Substitutions in a minibinder against a limonene-1,2-epoxide hydrolase domain-containing protein

The binder covers a largely hydrophobic surface formed by helices and strands, with charged residues both among the nonpolar ones and along a flanking helix. This surface belongs to the target, a limonene-1,2-epoxide hydrolase domain-containing protein from Mycobacteriaceae.

Target sequence: MKPIEGIDGIRAIFRAFLDAFSYAKLDVVTLAAEPGLVLAERIDYFTMNDGRKVELPVTGVFVVKNGEITRFTDYFDLADFERQSGFKL

Starting minibinder, 89 residues: MKEPFDLKEVLKNLKSGSSPASLLLITFLFSAITLYLAENGEIKPGQSYVINIEKLKEGAEDLIEKFDKSEDGKISLDDAKDFGKKIIE

Structure prediction before any mutation:
Amino acid sequence: MKPIEGIDGIRAIFRAFLDAFSYAKLDVVTLAAEPGLVLAERIDYFTMNDGRKVELPVTGVFVVKNGEITRFTDYFDLADFERQSGFKL
Amino acid sequence: MKEPFDLKEVLKNLKSGSSPASLLLITFLFSAITLYLAENGEIKPGQSYVINIEKLKEGAEDLIEKFDKSEDGKISLDDAKDFGKKIIE
């Protein structure tokens, strides 16, 4: 198998994954924000092309210093996503 | 949710598709949207945003290109906000 070559390989994977949804929605649950710091709890909803509906709770921590994102961390349950979506990642 | 995920590390080590990296890329996009909404003061708990899949795909291409031009894999706050603005507006 040929390895992924640079950014074009990443684009192909990205497009394939984005083509797996027929619907997407973002629900904000909890938000705390101040200059340079955002803490957010959300639920991402997807309807897969085979009709499966997925709810993915995500908690994010974002820190910004001098216009740069110095922390961009998401927490979520991968096994739960796999169970709901039928995808094996 | 056991461990934080860092998109920069994922993109640098990505080899083939159908990996957890694909889900990380999607949650990253939704986190960028969330950051945009929080920074603009338009987000509040209990709000839902239906995501236009075509805009999501277009915005993802823009972010991937900016990542490609960034040798250290960093994406600025402005880059994330530009992406989120495209998706929401």

The structures, and the effect of each change on binding, are computed rather than measured. Each variant is built on and compared with the parent sequence, the best design so far.

With E3Y and D61 in place of glutamate (E61D), predicted affinity increases, and both substitutions are kept. Binder Glu3 hardly reaches the target, whereas Tyr3 forms a backbone hydrogen bond with target Asp74 and lies against Phe76, which may anchor the binder's first strand. Binder Asp61 keeps the salt bridge to target Arg15 and trades the one to Arg11 for a backbone hydrogen bond.

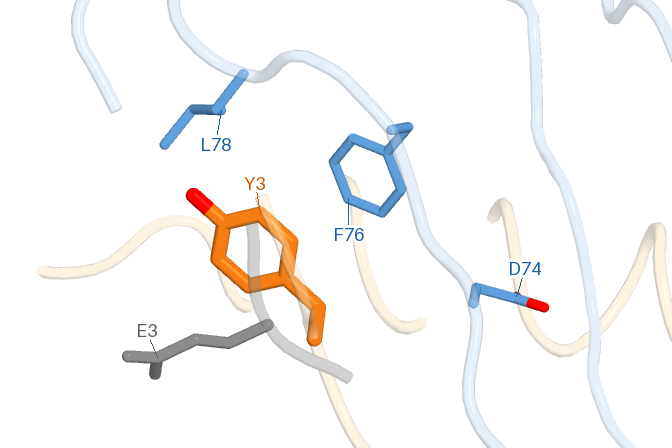
E3Y near target Asp74, Phe76 and Leu78, with the old binder laid onto the new pose, the old side chain gray, the new one orange and target residues blue. Only one of the repeated predictions is pictured each time, with dashes for its possible hydrogen bonds; the text counts only contacts that most of the models share.

The variant F30K, D61E ranks far worse. Binder Phe30 rests against target Leu26, Asp44 and Phe46. Lysine gains a salt bridge to Asp44 but leaves Leu26 and brings its charge near target Arg42, probably a poor exchange for a ring. Binder Glu61 again pairs with target Arg11 and Arg15.

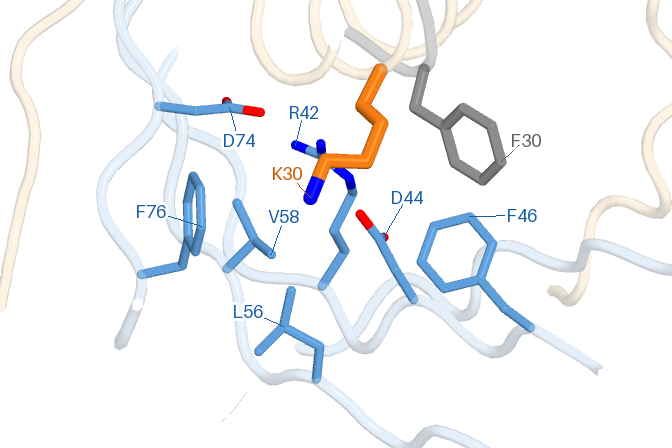
F30K among target Arg42, Asp44, Phe46 and their neighbors.

P4E with Y49I ranks higher and becomes the parent sequence. Binder Ile49 keeps the backbone hydrogen bond to target Leu26 and also nestles against that residue, and its branched side chain generally suits a strand. Binder Glu4, like the proline, only grazes target Phe72 and Thr73 in this model.

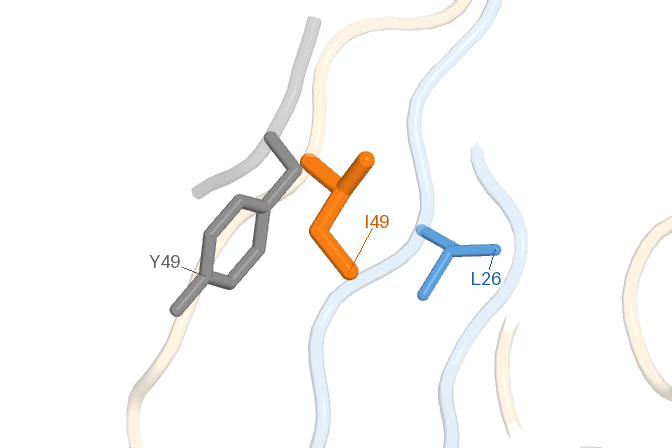
Y49I beside target Leu26.

T34V and P45E increase predicted affinity and are carried forward. Binder Thr34 makes little contact, while the similarly sized but nonpolar valine meets target Leu26 and Phe62. Binder Glu45 retains the proline's contact with target Leu31, hydrogen-bonds to its backbone and reaches Thr30. Either gain could explain the result.

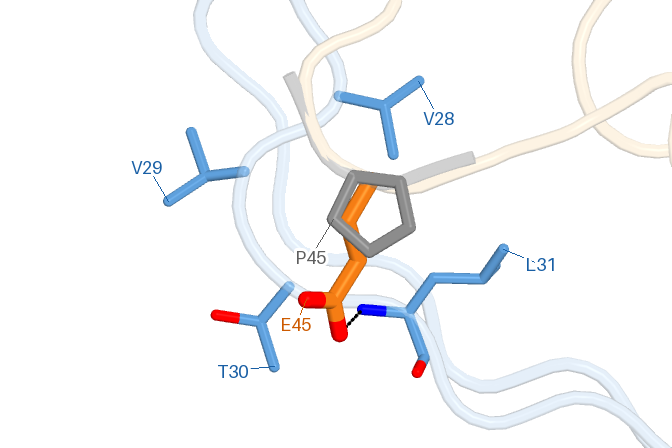
P45E beside target Val28, Val29, Thr30 and Leu31.

For K2I with L14V, predicted affinity decreases. Binder Ile2 removes a like charge near target Arg71 and still touches Tyr75, but loses Thr73. The hydrogen bond that binder Glu4 makes to Thr73 in the current parent sequence also disappears. These losses may outweigh the reach of binder Val14 to target Ile13 as well as Ile10.

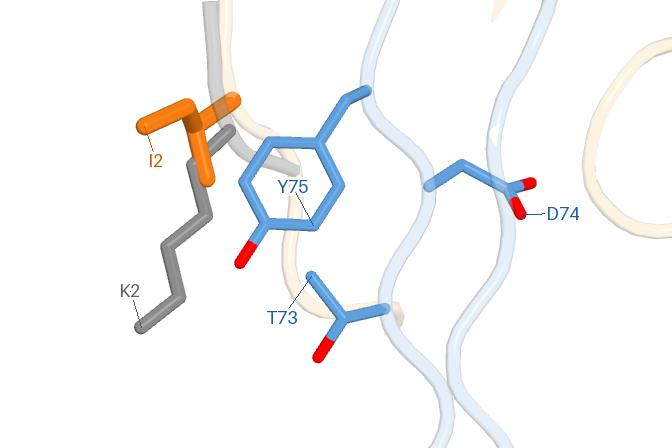
K2I near target Thr73, Asp74 and Tyr75.

I26L with T27S ranks about the same, so the parent sequence stays. Binder Leu26 touches the same target residues as isoleucine: Phe14, Phe17, Leu18, Phe21 and Phe46. Binder Ser27 preserves the contacts with target Arg42 and Phe76 and adds a hydrogen bond to Asp74, with no evident net benefit.

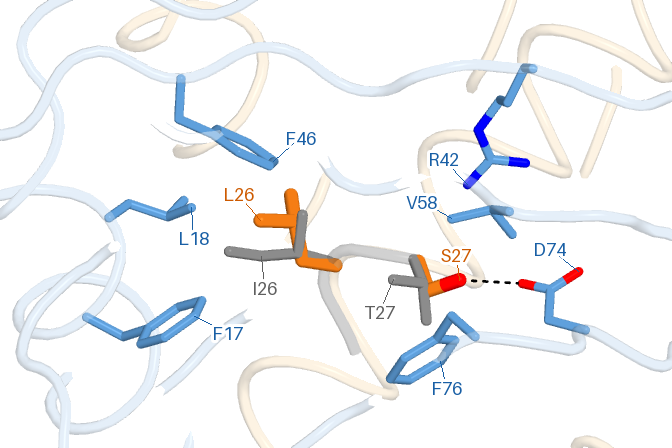
I26L and T27S among target Phe17, Leu18, Arg42, Phe46, Asp74 and Phe76.

Combining K2I with D61E gives a variant that ranks lower. Binder Ile2 again loses target Thr73, and binder Glu61 keeps the salt bridge to target Arg15 but gives up the aspartate's contacts with Arg11. The backbone bond from binder Met1 to target Phe76 also goes, suggesting a looser first strand.

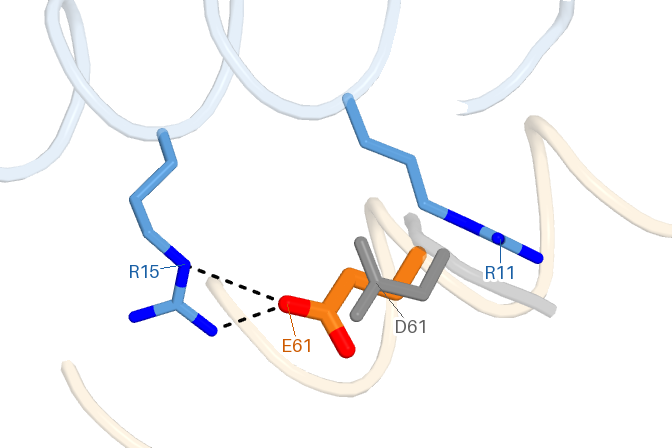
D61E beside target Arg11 and Arg15.

With F30Y and L77Y, predicted affinity decreases sharply. Binder Tyr30 has the same target neighbors as phenylalanine. Binder Tyr77 loses target Ile69 but gains a backbone hydrogen bond to Gly67. Burying a hydroxyl at position 30 may be costly, though the contacts alone do not explain so large a drop.

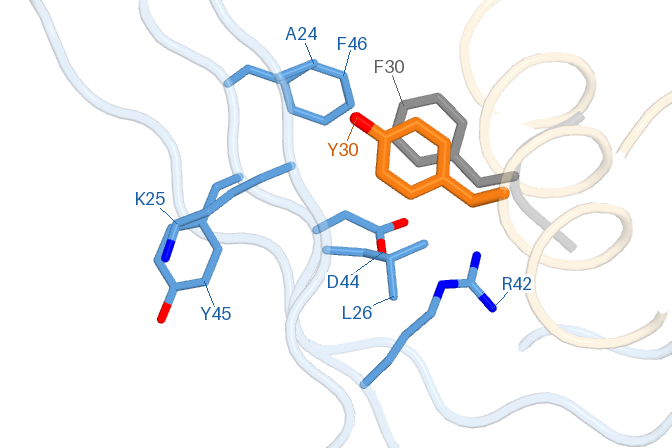
F30Y among target Leu26, Arg42, Asp44 and Phe46.

K2I together with Y3E ranks worse. Both new residues scarcely meet the target, and binder position 3 loses its backbone bond to target Asp74 and its ring contact with Phe76. The first strand appears to lose its hold, perhaps partly because glutamate is a poor partner for an aromatic ring.

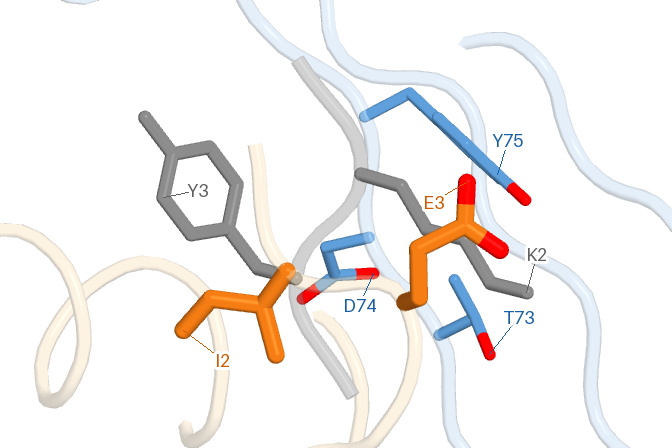
Y3E and K2I near target Thr73, Asp74 and Tyr75, with the old binder laid onto the new pose.

The variant I49Y, D61E ranks lower. Binder Tyr49 keeps target Leu26 and adds Val28, so its contacts show no obvious penalty. Binder Glu61 stays paired with target Arg15 but lacks the backbone hydrogen bond to Arg11, so the shorter aspartate may fit better here.

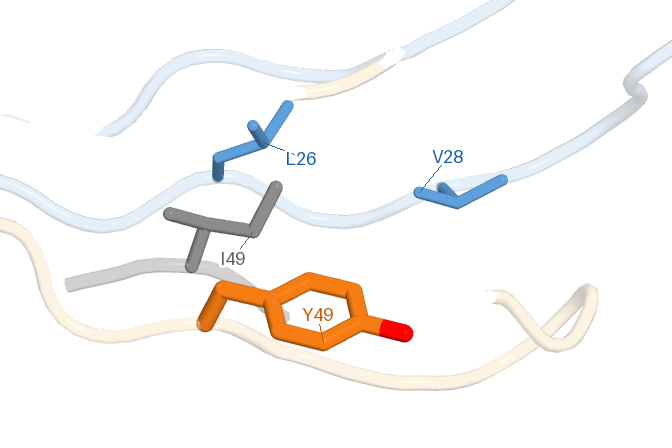
I49Y beside target Leu26 and Val28.

F30I and E39Y decrease predicted affinity. Binder Ile30 keeps the ring's neighbors and also touches target Arg42. Binder Tyr39, replacing a nearly uninvolved glutamate, meets target Val38 and hydrogen-bonds to the Pro35 backbone. These added contacts do not account for the result, but isoleucine may fill the site less well than a flat ring.

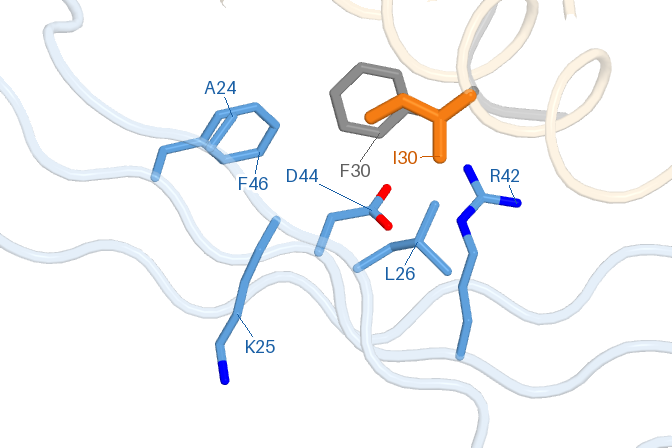
F30I among target Leu26, Arg42, Asp44 and Phe46.

E4Q with L23E ranks worse. Binder Leu23 sits among target Leu56, Phe76, Phe81 and Leu89. Glutamate abandons this hydrophobic cluster and lies near the like charge of target Glu82, a plausible cause. Binder Gln4 also loses the hydrogen bond to target Thr73, while gaining contact with Tyr75.

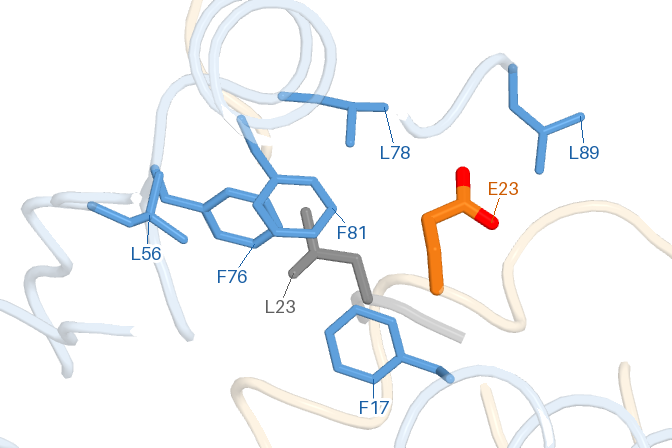
L23E near target Leu56, Phe76, Phe81 and Leu89.

For E45A with Q47Y, predicted affinity decreases. Binder Ala45 is short and has no side-chain hydrogen-bonding group, and it loses the glutamate's hold on target Thr30 and Leu31. Binder Tyr47 keeps only the backbone bond to target Val28, so both substitutions may loosen this edge.

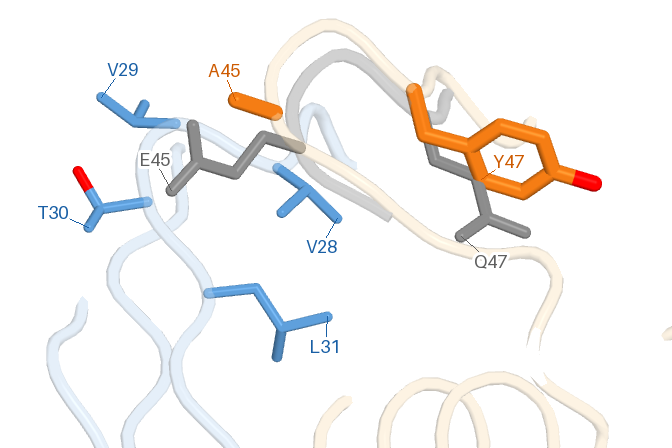
E45A and Q47Y along target Val28, Val29, Thr30 and Leu31.

The pair Y3H, K57E ranks lower. Binder His3 preserves the tyrosine's contacts and adds a hydrogen bond to the backbone of target Phe76. Binder Glu57 removes a like charge near target Arg15 but forfeits the salt bridge to Asp19, which may matter more.

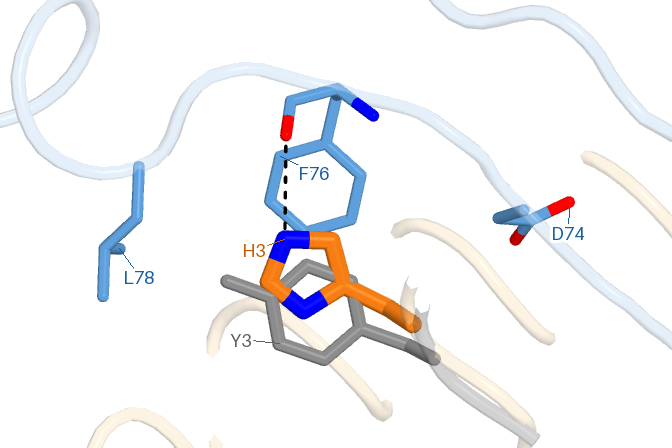
Y3H near target Asp74, Phe76 and Leu78.

F28N with Q47Y ranks worse. Binder Asn28 replaces the ring's contact with target Asp74 by hydrogen bonds and touches Phe72, while binder Tyr47 keeps the glutamine's contacts with target Val28. Binder Val34 and Leu35 both lose target Phe62, so the cost may lie in nearby hydrophobic packing.

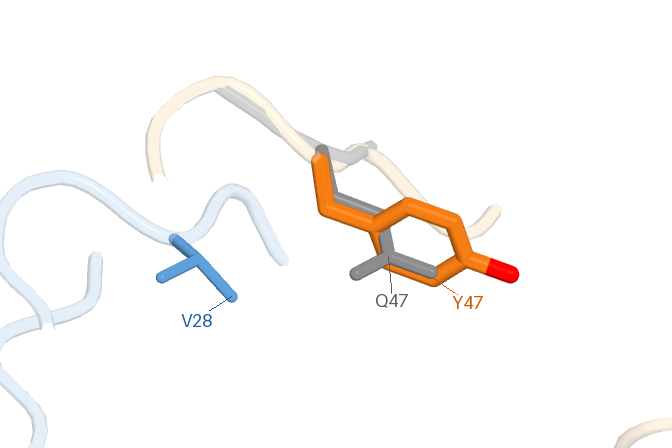
Q47Y beside target Val28.

With E4M and L24F, predicted affinity decreases. Binder Met4 touches target Thr73 and Tyr75 but loses the hydrogen bond to Thr73, and binder Met1 loses its backbone bond to target Phe76. Binder Phe24 rests on Phe76 as leucine does, leaving the first strand as the more visible weakness.

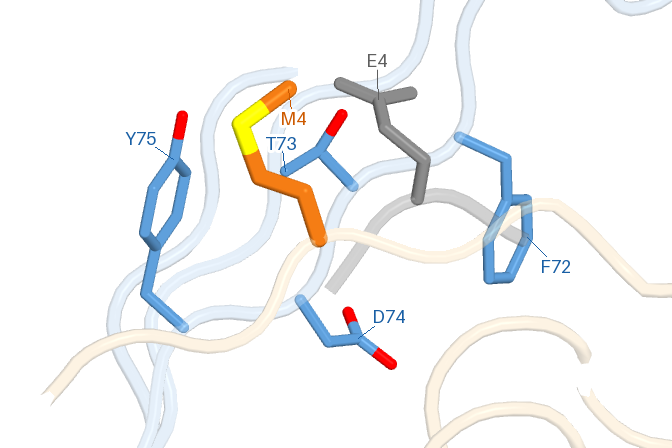
E4M near target Phe72, Thr73, Asp74 and Tyr75.

The variant V34F, L35G ranks far lower. Binder Phe34 keeps target Leu26 and reaches Val28, Ala40 and Arg42, but leaves Phe62. Binder Gly35 gives up the leucine's packing against target Phe62, Ile69 and Phe72. Glycine probably leaves a gap and may also destabilize the helix.

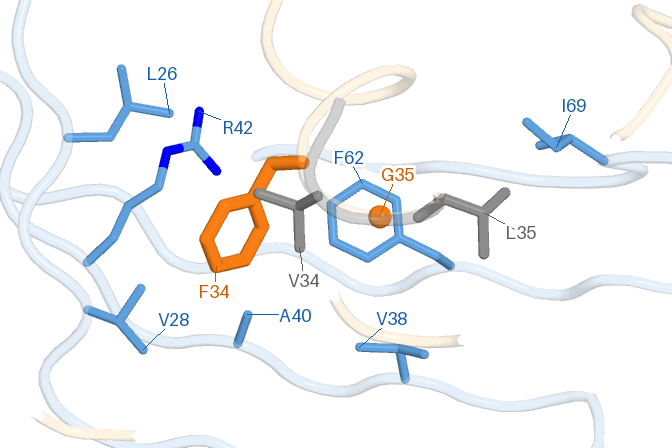
V34F and L35G among target Leu26, Val28, Ala40, Arg42, Phe62 and Ile69.

The best design overall carries E3Y, P4E, T34V, P45E, Y49I and E61D. It ranks far better than the starting design, and its interface is predicted with confidence.

Final sequence: MKYEFDLKEVLKNLKSGSSPASLLLITFLFSAIVLYLAENGEIKEGQSIVINIEKLKEGADDLIEKFDKSEDGKISLDDAKDFGKKIIE

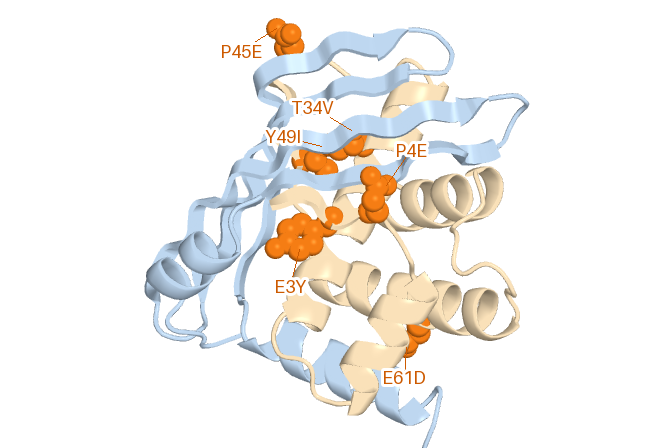
The whole final complex, with the target pale blue, the binder pale orange and side chains that differ from the start as orange spheres.

The predictions favor a binder whose second helix lays nonpolar side chains on the target: Leu23, isoleucine or leucine at 26, Phe30, a compact Val34 and Leu35. Substitutions come in pairs throughout, so each preference at a single position is an inference. The binder's strands add backbone hydrogen bonds. The first does best with Lys2, an aromatic Tyr3 and a hydrogen-bonding Glu4 along target Thr73 to Phe76. The second does best with Gln47 and a branched Ile49, preceded by Glu45 reaching the backbone of target Leu31. On the binder's third helix, Lys57 and a short Asp61 complement the charges of target Asp19 and Arg15.

The predictions disfavor charge at binder positions 23 and 30, tyrosine or isoleucine in place of Phe30, bulk at 34 combined with glycine at 35, and changes that loosen the first strand. In these models, an added salt bridge or hydrogen bond does not appear to make up for lost hydrophobic packing.